We started from a 69-residue helical minibinder, set against the UPF0201 protein Desmu_0586 from Desulfurococcaceae.

Target sequence: MVRVVVEAEVRPTEDSEKVKKAVGNVFAGDVVISDQGGGYRLARGVSLTIESLKPLRELARVQQVEPALRSYIHRHRENRAITILLHKQAAYVGKLSLVDSEKESPLGAIRITVEGDEAELDEASRYLTGSS

Starting design: SAAFAEAVFSVLEKAGTPINKEPIRELIAKLKSPELMQRIKAAYEKAKDGTQADFYQLADTVQEVYEEN

In silico complex, binder last:
Amino acid sequence: MVRVVVEAEVRPTEDSEKVKKAVGNVFAGDVVISDQGGGYRLARGVSLTIESLKPLRELARVQQVEPALRSYIHRHRENRAITILLHKQAAYVGKLSLVDSEKESPLGAIRITVEGDEAELDEASRYLTGSS
Amino acid sequence: SAAFAEAVFSVLEKAGTPINKEPIRELIAKLKSPELMQRIKAAYEKAKDGTQADFYQLADTVQEVYEEN
């Protein structure tokens, strides 16, 4: 069983409900807004099933970028986690855009962390990309 | 001015960005620096007739000015 954590900063000039919508375009689950100080908030969702990332999988399929996503996952996989960074403003308008660092996404990225053992991460990768 | 703040927000709303109108209004109403105001104006002028990337840049510029102010 994997643990999926999705997080996005809500910058002082951003609307928390709109950032939740951006997260909701890639994550199927409850998203909670918490105050971080200085006008910053955090949109955060947690799920114990990779199926919470079905919206992400579907965007990858519609955009026909599964090979790019597979390569991205391979490059951003560690022993116990896969990290996926998404362009937040692109996600808001329903577009999947992978970034390699937070600073490549103006106003911050959506960070998706899939935690698990090797077999669980292999299964998660197959789920997201349609093969292993 | 209030009119300018509304114009900035209108561009960002039309483009589909997660921007909140209220901090934009407050920033523009209180901003004393002509240089920082000109940065927002220049980004706005480029964005109102520009591309999606120009809209993202306007949003980023507003946030940068917000933090520098």

Every structure and every change in binding that I'll describe was computed, and none was measured.

The binder sat on the target mainly through a loop and its fourth helix. In the loop, P18 nestled among the target's E14, K18, Q89 and Y92, while the backbones of P18, I19 and N20 hydrogen-bonded to the target's D15, K18 and T13, respectively. Along the helix, Y56 met the target's H87 and Q89, and D60 met its P106. Farther on, the binder's Q63 and Y66 converged on the target's T13, and E67 reached the target's Y40.

Each round began from the best design so far, which I'll call the baseline.

## Round 1: P18→W

Under P18→W, the predicted affinity of this binder moved sharply downward. Proline had fitted its compact ring among the target's E14, K18, Q89 and Y92. With tryptophan, the binder could not be placed reliably, so I can only infer that the double ring was too bulky. We kept proline.

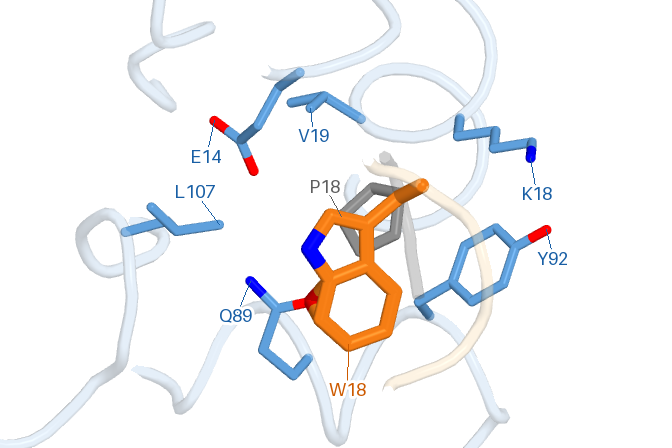
P18→W near the target's E14, K18, Q89 and Y92, with the old side chain gray, the new one orange and target residues blue. Here and below, any dashes link polar atoms that lie close in one sampled model; a bond that most other predictions lack is treated as absent in the text.

## Round 2: P18→Y

If I had to sum up the prediction for P18→Y in a word, it'd be worse, and by a wide margin. Again, proline's contacts gave way to an uncertain placement. Tyrosine offers a hydroxyl, but on a large, rigid ring that probably did not fit either.

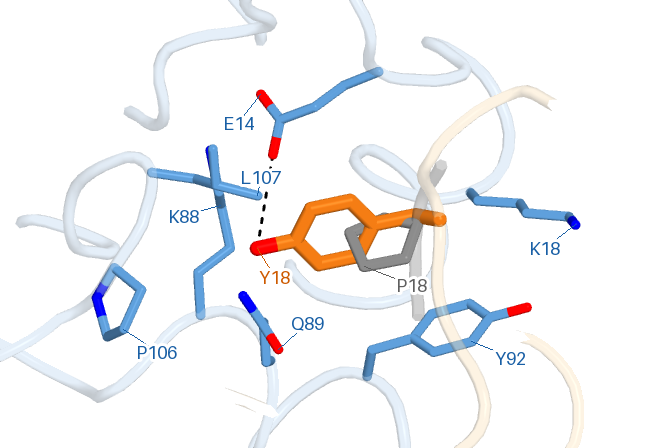
P18→Y among the target's E14, K18, Q89, Y92 and P106.

## Round 3: P18→K

With P18→K, predicted binding deteriorated greatly versus the baseline. No trustworthy arrangement emerged to replace the one proline had supported. Lysine is flexible, but it is long, and its positive charge may have been unwelcome beside the target's own K18.

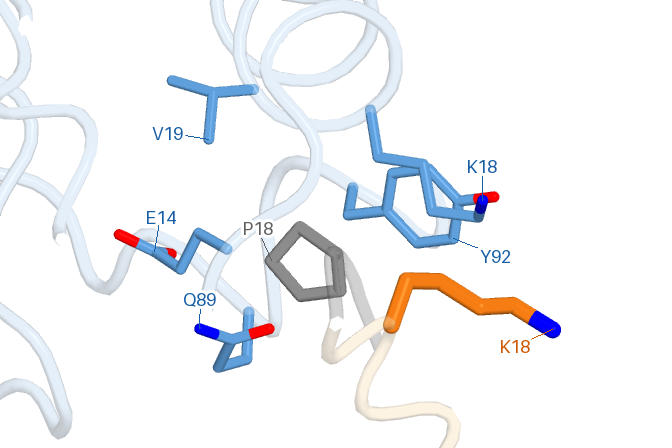
P18→K beside the target's E14, K18, V19, Q89 and Y92.

## Round 4: E67→K

Under E67→K, modelled affinity fell steeply. The glutamate, near the end of the binder's fourth helix, had hydrogen-bonded to the target's Y40, whereas the mutant had no dependable position on the target. Lysine reverses the charge and cannot accept a hydrogen bond, and either difference could have mattered.

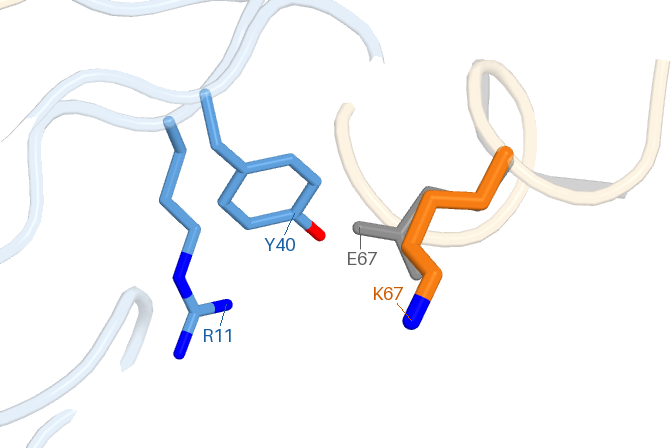
E67→K with the target's R11 and Y40.

## Round 5: E67→R

In a word, the prediction for E67→R was worse, though less drastically than for lysine. Its placement was also uncertain. Both results suggested that this spot preferred an acid, able to accept a bond from the target's Y40 and perhaps more comfortable near its R11. The starting design remained our baseline.

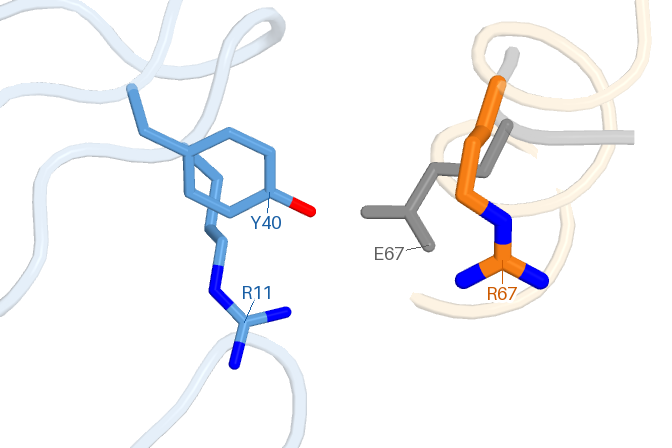
E67→R alongside the target's R11 and Y40.

## Round 6: D60→A

With D60→A, predicted binding improved greatly over the baseline. This fourth-helix position lay against the target's P106 both before and after. My reading is that a methyl group suited that nonpolar ring better than a carboxylate, which is costly to pull out of water. Alanine also favors helices.

Elsewhere, the binder's P18 gained contact with the target's V19, and its I24 took over from P23 against the target's T13. We carried A60 forward.

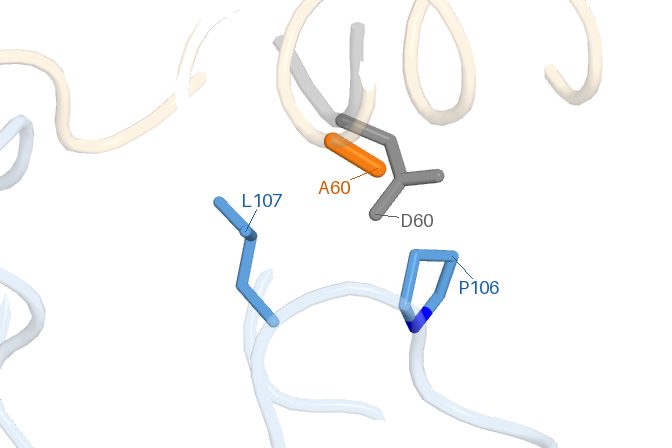
D60→A next to the target's P106 and L107.

## Round 7: Y66→T

Under Y66→T, computed affinity dropped a long way. From the fourth helix, tyrosine had covered the target's P12 and T13, but threonine reached only T13. The binder's loop shifted its contacts too, gaining the target's L107 while P18 lost the target's K18 and V19. Aromatic rings stack well against proline, so losing that pairing plausibly hurt. Y66 stayed.

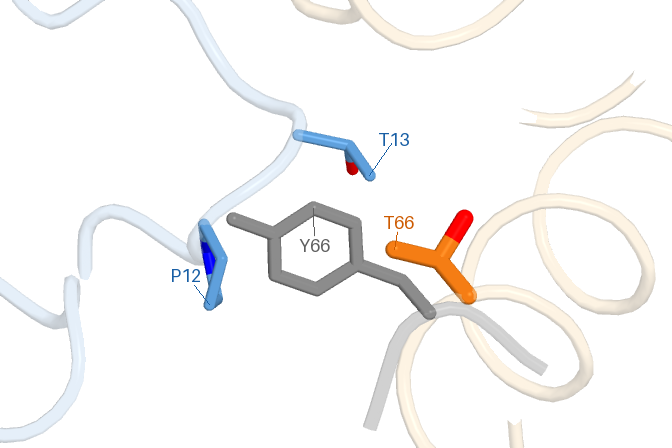
Y66→T with the target's P12 and T13.

## Round 8: P23→Q

My one word for the predicted effect of P23→Q would be worse. In the binder's second helix, both residues only grazed the target's P12 and T13, but the neighboring I24 lost its contact with T13. Proline may have helped by shaping the backbone here, and we kept it.

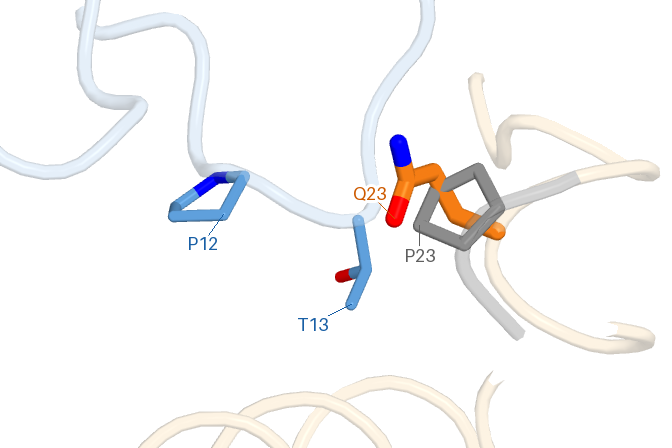
P23→Q near the target's P12 and T13.

## Round 9: P18→T

With P18→T, modelled binding improved over the baseline. Threonine preserved proline's contacts with the target's K18, V19, Q89 and Y92, along with the backbone bond to D15. It added side-chain hydrogen bonds to the target's E14 and Q89, and a backbone bond to Q89. A small residue with a hydroxyl apparently suited this partly polar niche.

The binder's E13 also formed a salt bridge with the target's K18, and its I19 settled against the target's T13 and L107. T18 joined the baseline.

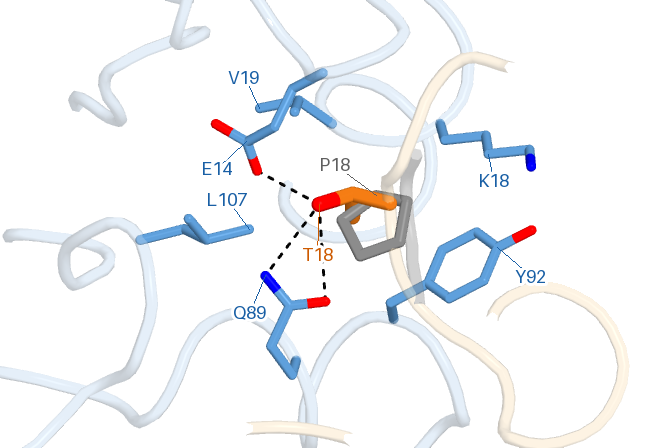
P18→T among the target's E14, K18, V19, Q89 and Y92.

## Round 10: T18→I

Under T18→I, predicted affinity moved far downward. Isoleucine kept the backbone bond to the target's D15 and touched K88, but lost the hydrogen bonds to E14 and Q89 and the contact with V19. The salt bridge from the binder's E13 went too. Isoleucine branches like threonine but is larger and lacks the hydroxyl, so both size and polarity probably counted. We retained T18.

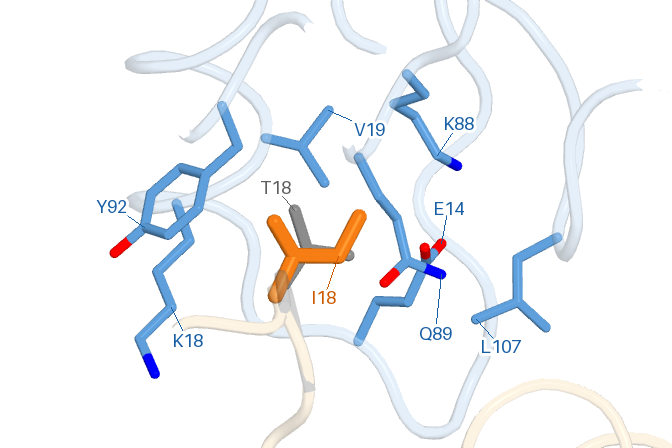
T18→I with the target's E14, K18, K88, Q89 and Y92.

## Round 11: F9→I and D49→N

If I had to sum up F9→I and D49→N together, the predicted verdict would be better. In the binder's first helix, F9 had only brushed the target's K18, and I9 made no lasting contact. Position 49, in the third helix, had no consistent contact in either form.

The binder's I24 regained the target's T13, while its I19 lost the target's T13 and L107, and the E13 salt bridge disappeared. These contacts did not explain the gain, and I can't credit either mutation alone. Both went forward.

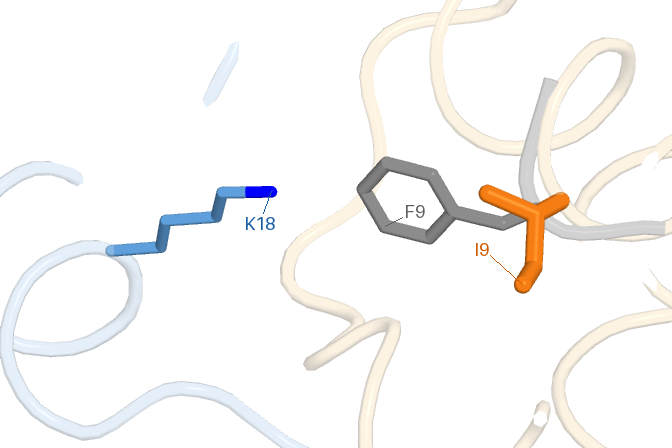
F9→I near the target's K18.

## Round 12: G16→I

With G16→I, computed binding deteriorated badly versus the baseline. This loop glycine had skimmed the target's Q89, Y92 and V93, whereas isoleucine lay loosely by Q89, P106 and L107. The binder's T17 gained hydrogen bonds to Q89, but T18 stopped resting against that residue, and Y56 lost both the target's H87 and Q89. I suspect the branched side chain forced the loop into a less favorable seating. Glycine stayed.

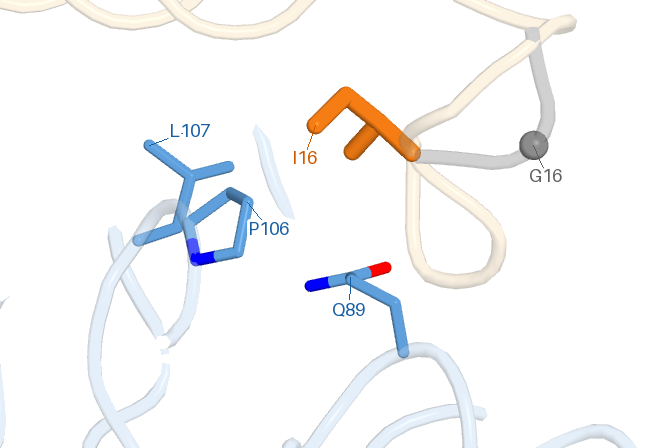
G16→I near the target's Q89, P106 and L107, with the old binder laid onto the new pose.

## Round 13: Q63→R

Under Q63→R, the expected affinity moved downward. Glutamine, on the fourth helix, had hydrogen-bonded to both the backbone and side chain of the target's T13. Arginine still touched the target's R11 and L107, but gave up those bonds and brought a positive charge close to R11. The binder's E67 also lost its packing against the target's Y40. Lost bonds and repulsion were the likely costs, and we kept Q63.

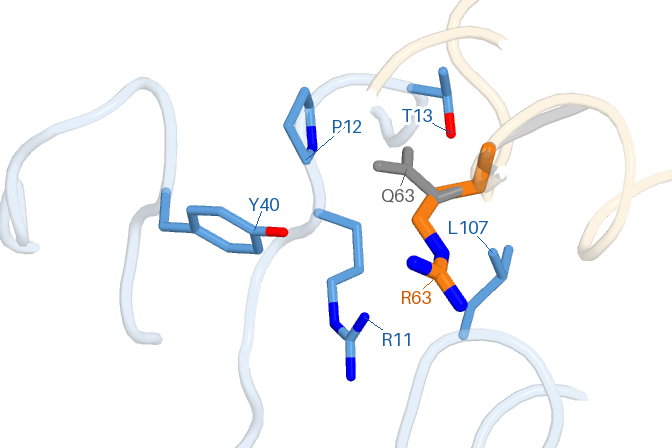
Q63→R among the target's R11, P12, T13, Y40 and L107.

## Round 14: I19→K

Summing up the prediction for I19→K takes two words: much worse. This loop residue's backbone had bonded to the target's K18. With lysine it bonded to the target's T13 instead, and the two positive side chains lay close together. The binder's T18 also surrendered its bonds with the target's E14 and D15 to its neighbor T17. Repulsion may have helped push the loop out of register. I19 stayed.

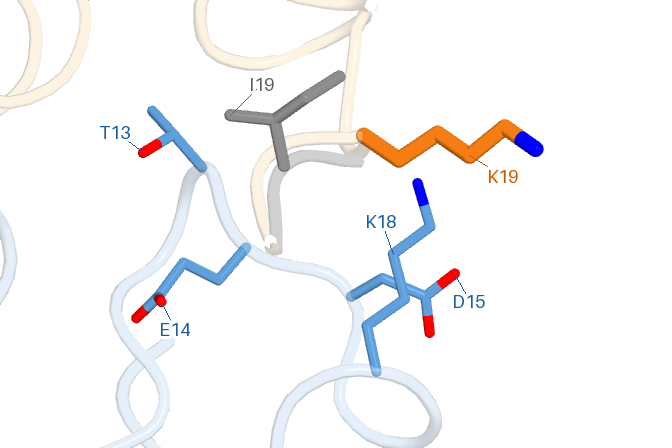
I19→K beside the target's T13, E14, D15 and K18.

## Round 15: Y56→H

With Y56→H, predicted binding held roughly steady versus the baseline. From the fourth helix, histidine leaned on the target's H87, Q89 and P106, just as tyrosine had. Either flat ring seemed able to cover this patch, and with no clear gain we kept tyrosine.

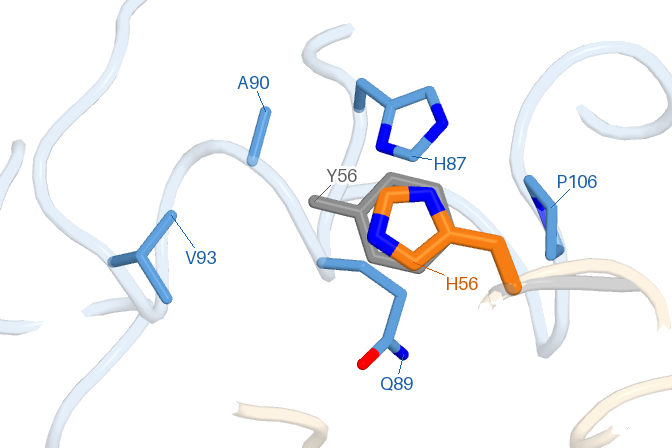
Y56→H with the target's H87, Q89 and P106.

## Round 16: G16→M

Under G16→M, modelled affinity declined. Glycine had lightly touched the target's Q89, Y92 and V93, and methionine made only glancing contact with Y92 and V93, which explained little. Since isoleucine had also fared poorly, the loop may have relied on glycine's small size or backbone freedom. The baseline was unchanged.

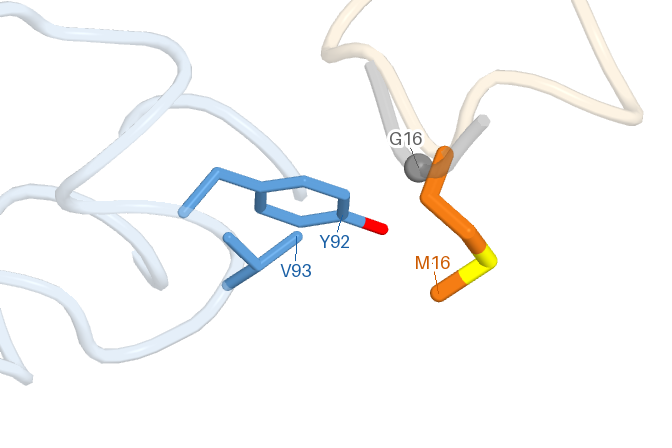
G16→M near the target's Y92 and V93.

## The final design and what the target wants

The best design overall came from round 11, and its predicted binding was far better than that of the start. It carried F9→I, P18→T, D49→N and D60→A.

Final sequence: SAAFAEAVISVLEKAGTTINKEPIRELIAKLKSPELMQRIKAAYEKAKNGTQADFYQLAATVQEVYEEN

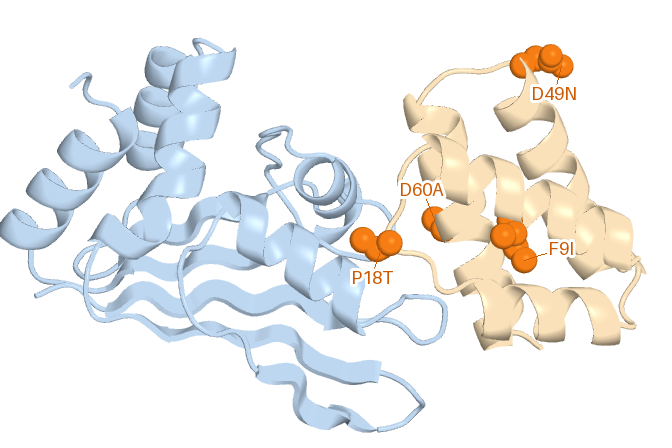
The whole final complex, with the target pale blue, the binder pale orange and the side chains that differ from the start as orange spheres.

So what did the predictions favor? In the confidently modelled final interface, binder residues 18 to 20 formed backbone hydrogen bonds to the target's T13, D15 and K18. That binder loop did best with a small, hydrogen-bonding threonine at 18, reaching the target's E14 and Q89, with glycine at 16 and uncharged isoleucine at 19. Just beyond it, proline was preferred at 23, beside the I24 that touched the target's T13.

On the binder's fourth helix, the predictions favored a small nonpolar residue at 60, glutamine at 63 to bond with the target's T13, an aromatic ring at 66 over its P12, and an acid at 67 for its Y40. Either tyrosine or histidine served at 56.

They argued against large or purely hydrophobic replacements at binder position 18, added bulk at 16, aspartate at 60 and loss of the ring at 66. They also disfavored positive charge at 18, 19, 63 and 67, on a face where the target already presented its own R11 and K18.